A surface of small side chains and exposed backbone gives a binder little to grip. The site considered here, on the Co2+/Mg2+ efflux protein ApaG from Alteromonadaceae, posed that problem: its strands and loops were rich in glycine, alanine and valine, interspersed with polar and charged groups that are costly to bury without partners.

The target sequence was: MTLADDIKISVVTQLLENQSVPAENRYAFAYTIHMRNLSHYTVQLRNRYWQITNGNNKTHEVSGAGVVGEEPILEPNGEYTYTSGAVLDTPVGSMQGHFEFEDPTGNMFLVPVPIFSFIKANSVN

The starting binder, a 115-residue nanobody, was: QVQLQESGGGLVQAGGSLRLSCAVSGITDINYEAYWYRQAPGKQRELVAIILPGDITYYADSAKGRFTISRDNTKNTVYLQMDNLKPEDTAVYYCNADDGSDYYWGQGTQVTVSS

Computed backbone of the complex, before any changes:
């Protein structure tokens, strides 16, 4: 069991229909990510990495500090939830990647986020 | 060097309106993401609104229907229009911008809503 195994990630997505323009091949999706730290250690989210793939198998990457302008600290049993979005040129797509966290000794570790789909409102565990 | 400067806060009676501005300098690509956060005394900072490239917006439940985030790319300024203000909206309001690699905070502007 690794420290990364104790950081539980779940994702919910939804199509923002009123902000999508299908005639211009523009589809806006929100994604909400919930994190829970089941470990005995306080950890801090430092970086995110995403691969975002459209319905034509075109992929682009996002890599940057924090999420939504924050580097949240998760205490044991702590939770953090945030919402952000993606704009695709197809009505379906997917997203996957990882978060990079720092443990109490300053060591970095990756928490993978399994692939999740943009299509209708759905849930990914 | 990136700088964010909020303005437009102040004292307003309940039911009133304010428009906050966040002047952004030092980000050359207009595709940055921007956020408004707020922090009331004794509470944790909370998200109010998000504006993404393409002017896609998202709001916290407490802001939906009353607040509007927008931007003017010619002035490189992000706005928060706040209508039907309530005493529980009293807080320091902060803007934040994420240029894809790093994020930056403004110093905040005080909003006080009297009953």
């Amino acid at each position: 069991m690794t420290l990364a195994d104790d950081i539980k990630i779940s994702v919910v997505t939804q199509l923002l229909e009123n902000q999508s323009v299908p005639a211009e091949n523009r589809y806006a999706f929100a994604y909400t990510i919930h994190m829970r730290n089941l470990s005995h250690y306080t950890v801090q989210l430092r970086n995110r990495y995403w691969q975002i793939t459209n319905g034509n198998n075109k992929t682009h990457e996002v890599s940057g500090a924090g999420v939504v302008g924050e580097e949240p600290i998760l205490e044991p049993n702590g939770e953090y939830t945030y919402t952000s979005g993606a704009v695709l040129d197809t009505p379906v797509g997917s997203m996957q990647g990882h978060f990079e966290f720092e443990d109490p000794t300053g060591n970095m570790f990756l928490v993978p986020v399994p692939i999740f789909s943009f299509i209708k409102a759905n849930s990914v565990n | 060097q990136v700088q964010l400067q909020e303005s437009g806060g102040g004292l307003v009676q309940a039911g009133g309106s304010l428009r906050l501005s966040c002047a952004v300098s030092g980000i050359t690509d207009i595709n940055y993401e921007a956020y408004w956060y707020r922090q009331a005394p004794g509470k944790q900072r909370e998200l109010v609104a998000i504006i993404l490239p393409g002017d896609i917006t998202y709001y916290a439940d407490s802001a939906k229907g009353r607040f509007t985030i927008s931007r003017d790319n010619t002035k490189n300024t992000v706005y928060l229009q706040m209508d039907n203000l309530k005493p529980e909206d009293t807080a320091v309001y902060y803007c934040n911008a994420d240029d894809g690699s790093d994020y930056y905070w403004g110093q905040g502007t005080q909003v006080t809503v009297s009953s």

All structures and binding effects described here were predicted by computation, and none was measured. Numbering runs sequentially along each chain and follows no antibody scheme.

Initially, the binder's CDR2 loop lay against target Q19, A28, A30, T83 and G85, while CDR1, CDR3 and the framework met the target loop around V68. Binder D98 formed a salt bridge with target R48. Each candidate introduced changes into the working design, the best binder so far, and was compared with it.

## Positions 35 and 50

Changing Y to W at position 35 and I to L at position 50 produced weaker predicted binding. W35 still rested on target V68, and position 50 still only grazed target T83. Nearby, binder N96 lost its hydrogen bond to the target G69 backbone, perhaps because the larger ring disturbed the fit.

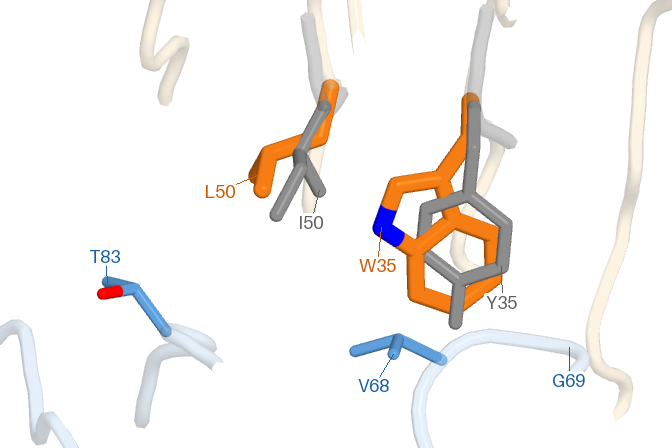
Y to W at position 35 and I to L at position 50 beside target V68, G69 and T83, with old side chains gray, new ones orange and target residues blue. Throughout, dashed lines are the polar contacts of just the one model drawn; the description keeps to bonds found in a majority of the models.

## Positions 52 and 103

L to Q at position 52 and Y to L at position 103 were predicted to make the nanobody bind far worse. Q52 gained hydrogen bonds to target S84 and G85, but L103, lacking a hydroxyl, lost the bond to target E71. Binder S101 also lost its backbone pairing with target A65. The new polar contacts apparently could not compensate.

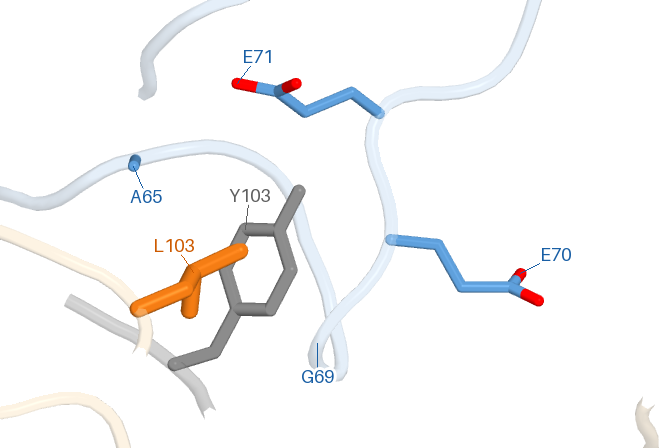
Y to L at position 103 beside target A65, G69, E70 and E71.

## Positions 52, 55, 56 and 96

With L to H at position 52, D to I at position 55, I to M at position 56 and N to Q at position 96, the modelled complex was far weaker. L52 and I56 had covered target G85, Q19 and A28, and N96 had bonded to target G69. The candidate could not be placed reliably, leaving the cause unresolved.

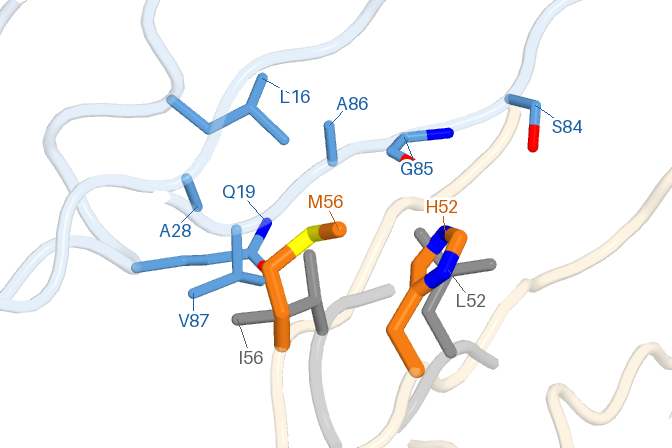
I to M at position 56 and L to H at position 52 near target Q19, A28 and G85.

## Positions 30 and 101

I to E at position 30 and S to N at position 101 left predicted binding about the same, and neither was kept. Position 30 made no lasting target contact in either form. N101 preserved the hydrogen bond to target A65, as might be expected of an interaction between backbones.

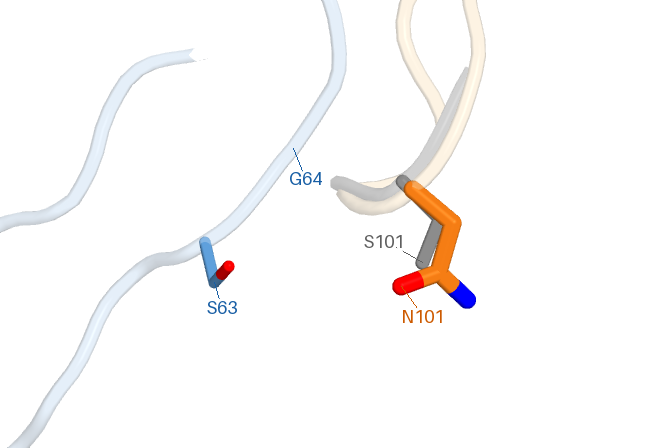
S to N at position 101 beside target S63 and G64.

## Positions 35, 52, 96 and 100

Y to W at position 35, L to V at position 52, N to Q at position 96 and G to T at position 100 made for a much poorer predicted binder. W35 and Q96 added packing against target G69, but the shorter V52 scarcely reached target G85, and binder S101 lost its backbone bond to target A65. These losses may have outweighed the gains.

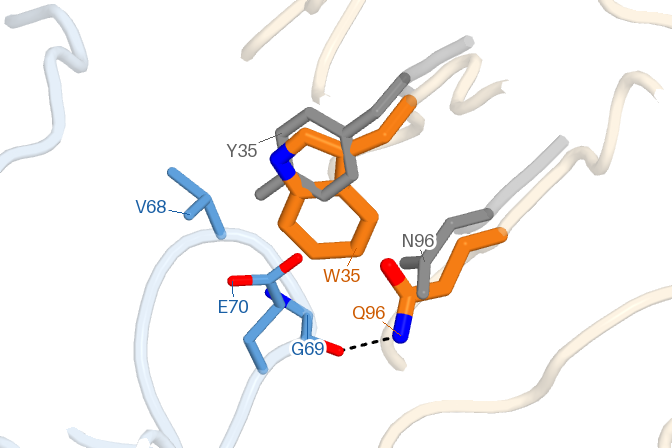
Y to W at position 35 and N to Q at position 96 beside target V68, G69 and E70.

## Positions 98 and 100

The complex carrying D to Y at position 98 and G to Y at position 100 was computed to hold far less tightly. No dependable arrangement emerged. Removing the charge that paired with target R48, or replacing a flexible glycine with a bulky ring, could have contributed.

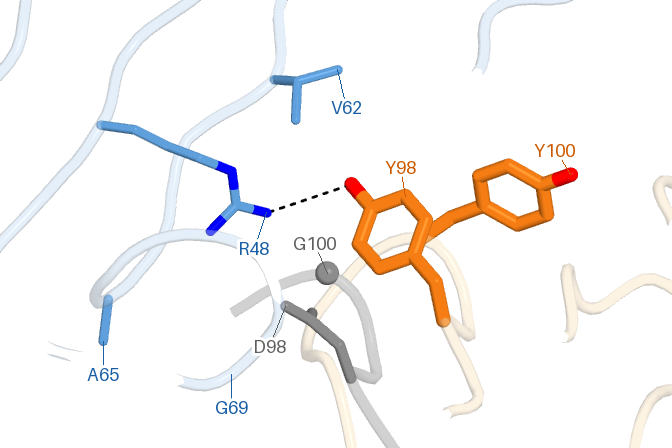
D to Y at position 98 and G to Y at position 100 near target R48 and V62.

## Positions 33 and 56

E to L at position 33 and I to S at position 56 produced tighter predicted binding, and both entered the working design. Whereas E33 had only brushed target S84, L33 lay against target G85, plausibly a better setting for a nonpolar group than for a charge. Position 56 exchanged target Q19 and A28 for L16. Binder Y35 gained a hydrogen bond to target S84, and binder L47 and I50 settled onto target T83, although binder Y37 and T57 lost hydrogen bonds.

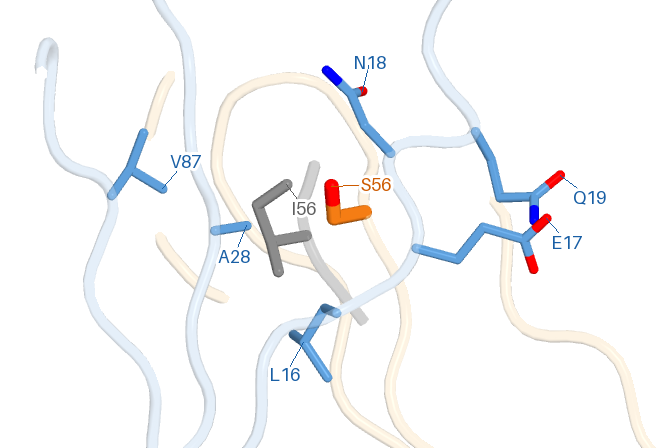
I to S at position 56 near target L16, Q19 and A28.

## Positions 52 and 55

L to H at position 52 and D to T at position 55 were predicted to make the nanobody bind much worse. The candidate's placement was uncertain. L52 had nestled among target L16, G85 and V87, whereas D55 hardly met the target, so a polar ring in that nonpolar patch seemed the likelier cause.

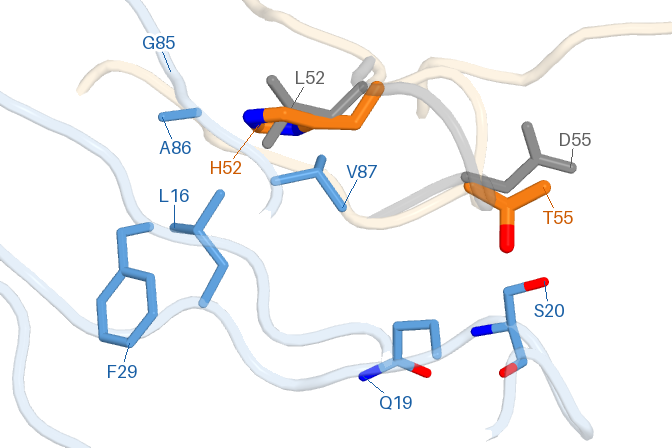
L to H at position 52 and D to T at position 55, overlaid on the earlier pose near target L16, Q19, G85 and V87.

## Positions 33, 52, 54 and 57

With L to I at position 33, L to N at position 52, G to V at position 54 and T to I at position 57, the predicted complex was far less tight. Both leucines covering target G85 had been replaced, but without a trustworthy structure their part in the decline remained conjectural.

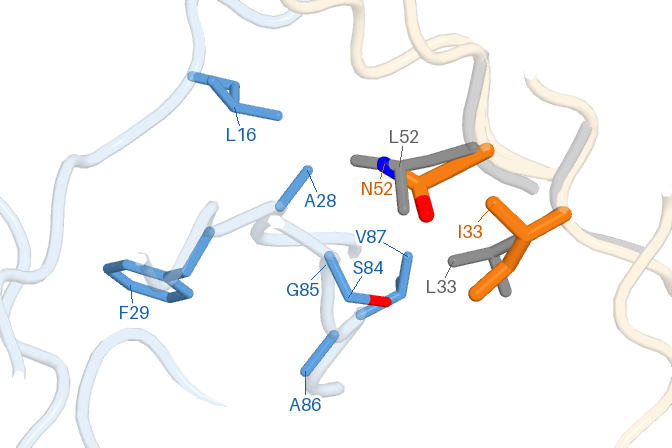
L to N at position 52 and L to I at position 33, overlaid on the earlier pose near target L16, G85 and V87.

## Positions 35 and 56

Y to E at position 35 and S to G at position 56 produced much weaker computed binding. Y35 had contacted target V68 and S84, and S56 had touched target L16. No clear binding mode was found, though a carboxylate would probably replace a ring poorly against valine.

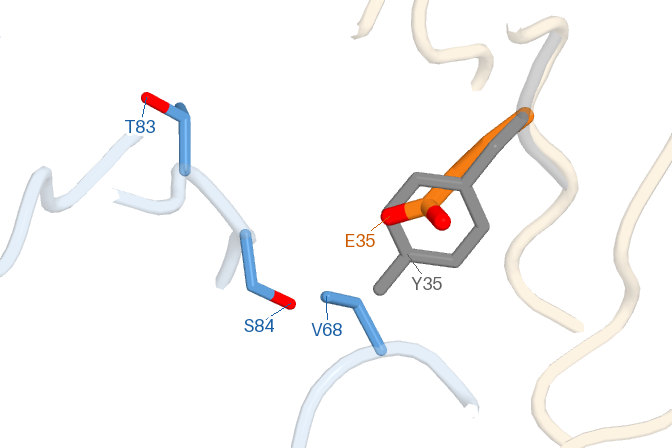
Y to E at position 35, overlaid on the earlier pose beside target V68, T83 and S84.

## Positions 53 and 98

P to Y at position 53 and D to S at position 98 made the nanobody a far worse predicted binder. Y53 met target V87 as proline had, while S98 gave up already marginal contacts. Binder L33, L52 and Y103 lost interactions with target G85, L16 and R48, respectively, suggesting that the replaced residues had helped position the loops.

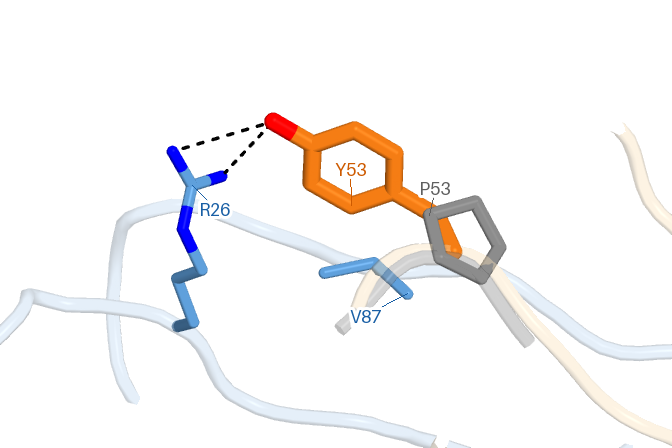
P to Y at position 53 beside target R26 and V87.

## Positions 54, 56, 96 and 103

After G to N at position 54, S to T at position 56, N to S at position 96 and Y to I at position 103, the complex was expected to hold far less tightly. Y103 had lain across target R48 and V67 to G69, hydrogen bonding to R48 and the V68 backbone. An isoleucine side chain cannot form such bonds, but the model was too uncertain to confirm this explanation.

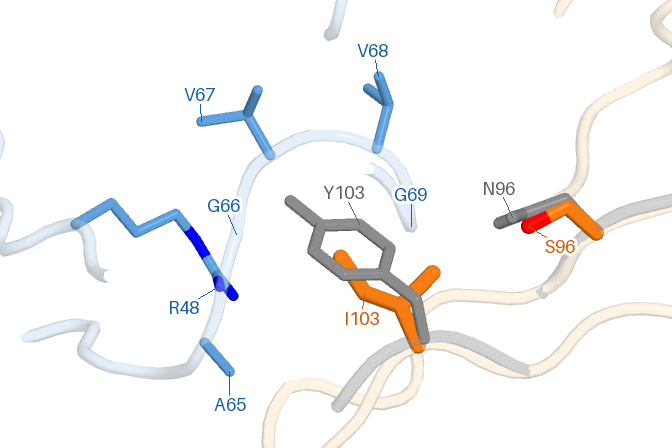
Y to I at position 103 and N to S at position 96, overlaid on the earlier pose near target R48, V68 and G69.

## Positions 35, 57, 100 and 103

Y to D at position 35, T to I at position 57, G to E at position 100 and Y to W at position 103 produced far weaker predicted binding. D35 lost hold of target V68 and S84, and W103 retained tyrosine's packing without its hydrogen bonds. A new contact between E100 and target V62 seemed insufficient to offset this.

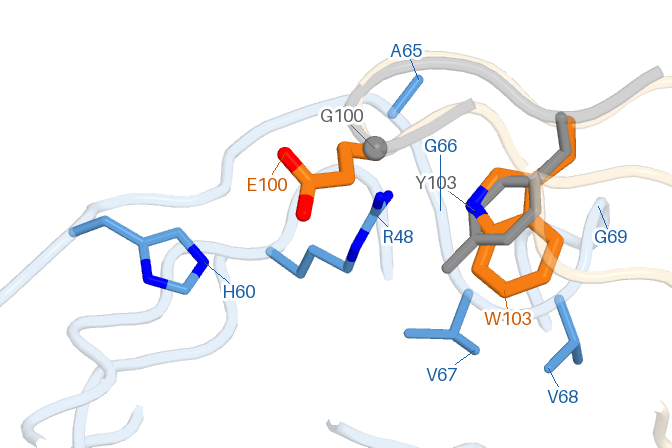
Y to W at position 103 and G to E at position 100 near target R48, V67, V68 and G69.

## Positions 31, 55, 56 and 103

N to S at position 31, D to E at position 55, S to T at position 56 and Y to W at position 103 were computed to make the nanobody bind much worse. Although chemically conservative, the changes left no reliable structure. Loss of the tyrosine's bonds to target R48 and V68 was again a possible cause.

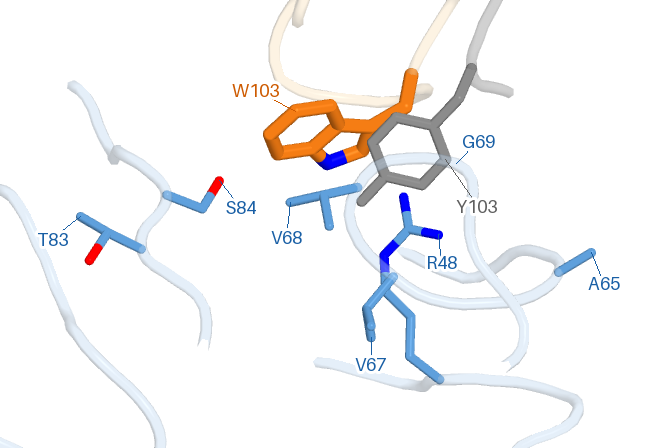
Y to W at position 103 near target R48, V67, V68 and G69.

## Positions 52 and 101

With L to M at position 52 and S to G at position 101, the modelled complex bound more tightly, and both changes were carried forward. M52 kept the packing against target L16, G85 and V87, and G101 kept the backbone bond to target R48. Elsewhere, binder T57 hydrogen bonded to target Q19, and binder D98 regained its salt bridge with R48. Added flexibility at either position may have eased the fit.

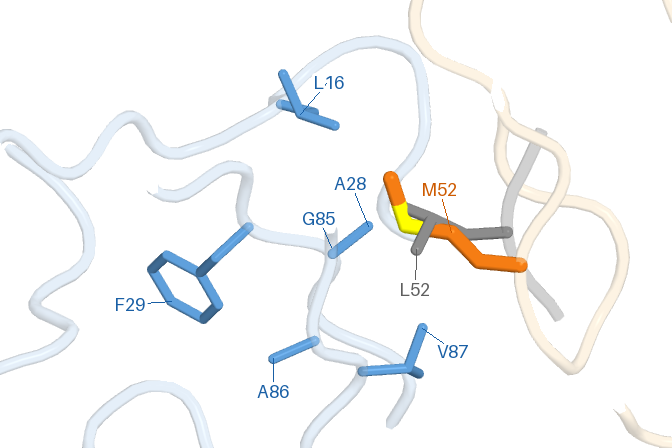
L to M at position 52 among target L16, G85 and V87.

## Positions 33 and 103

L to Q at position 33 and Y to R at position 103 produced a large drop in predicted affinity. Q33 added a hydrogen bond to the target G85 backbone. R103, however, lost tyrosine's hydrogen bonds and much of its packing, and brought a positive charge close to target R48, where repulsion was likely.

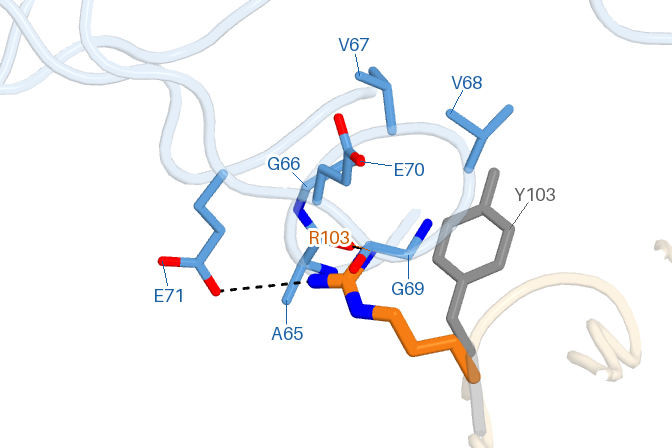
Y to R at position 103 beside the target segment from A65 to E71.

## Positions 58 and 101

Y to F at position 58 and G to S at position 101 were predicted to make the nanobody bind far worse. The binder shifted: F58 kept target L16 but left A30 and T83 for Q14, and S101 lacked the bond to target R48. Serine had made that bond earlier, so the missing hydroxyl at position 58, or the combination, may have been responsible.

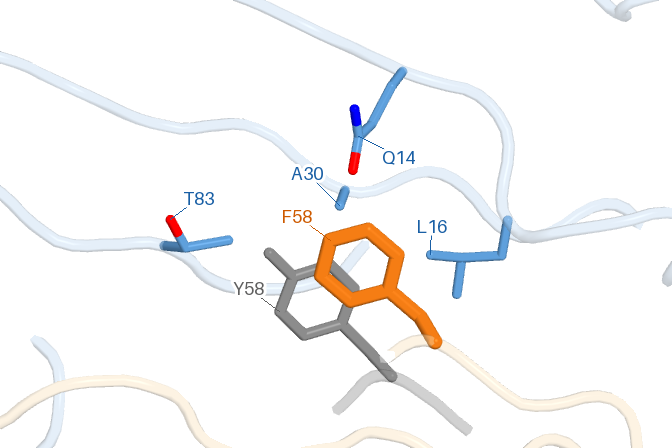
Y to F at position 58 among target Q14, L16, A30 and T83.

## Positions 58 and 103

The complex with Y to F at position 58 and Y to M at position 103 was modelled as far weaker. Here F58 preserved the contacts with target L16, A30 and T83. M103 still lay along target V67 to G69 but lost R48 and the bond to the V68 backbone, suggesting that nonpolar contact alone was inadequate, though F58 may also have contributed.

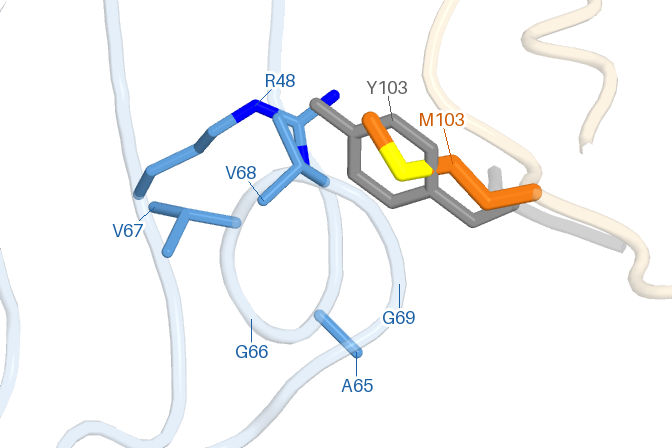
Y to M at position 103 near target R48, V67, V68 and G69.

## Positions 33, 54, 56 and 98

L to Y at position 33, G to Y at position 54, S to V at position 56 and D to Q at position 98 produced tighter predicted binding, and all were retained. Y33 still covered target G85 and also hydrogen bonded to its backbone. Y54 lay against target R26 and V87, where glycine had offered almost nothing, and V56 traded a hydrogen bond to target Q19 for broader packing across Q19, A28 and V87. Together these gains apparently outweighed the loss of the salt bridge from position 98 to target R48.

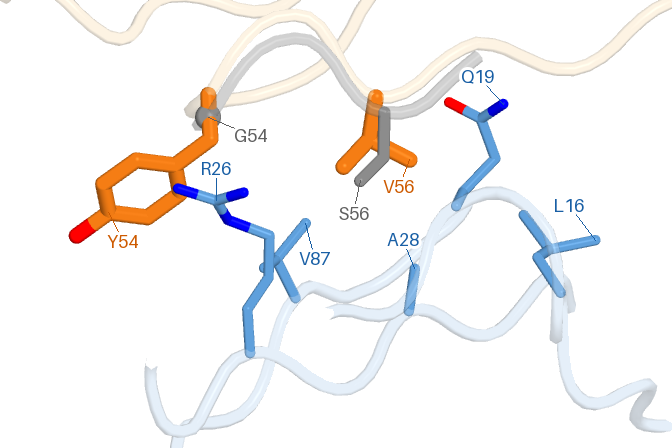
S to V at position 56 and G to Y at position 54 near target Q19, R26, A28 and V87.

## The resulting interface

The best design overall combined Y33, M52, Y54, V56, Q98 and G101. Its interface was modelled with confidence, and its predicted binding was far better than that of the starting nanobody.

Its sequence was: QVQLQESGGGLVQAGGSLRLSCAVSGITDINYYAYWYRQAPGKQRELVAIIMPYDVTYYADSAKGRFTISRDNTKNTVYLQMDNLKPEDTAVYYCNAQDGGDYYWGQGTQVTVSS

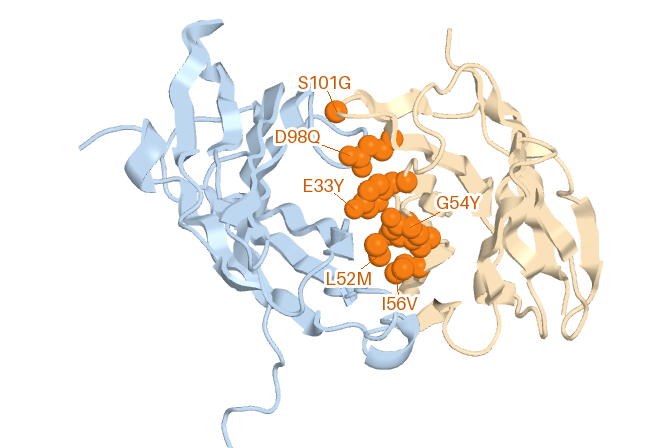
The whole final complex, with the target pale blue, the binder pale orange and side chains that differ from the start as orange spheres.

Because changes always came in groups, preferences at single positions remained inferences. The predictions favored tyrosines that both covered the target and hydrogen bonded to it: binder Y103 against target R48 and V67 to G69, Y35 against target V68 and S84, and Y33 against target G85. In CDR2 they favored a flexible nonpolar side chain at position 52 over target G85 and V87, supported by an aromatic ring at 54, valine at 56, threonine at 57 bonding to target Q19, and tyrosine at 58 across target L16, A30 and T83. Position 101 acted through its backbone, so glycine sufficed, and the salt bridge from position 98 was dispensable in the final combination.

The predictions disfavored every candidate that replaced binder Y35, Y58 or Y103, even with another aromatic residue, and every one that put a polar or shorter side chain at position 52. They also argued against replacing binder P53 or bringing a positive charge near target R48. On this surface, they favored extending the packing while leaving the existing tyrosine contacts intact.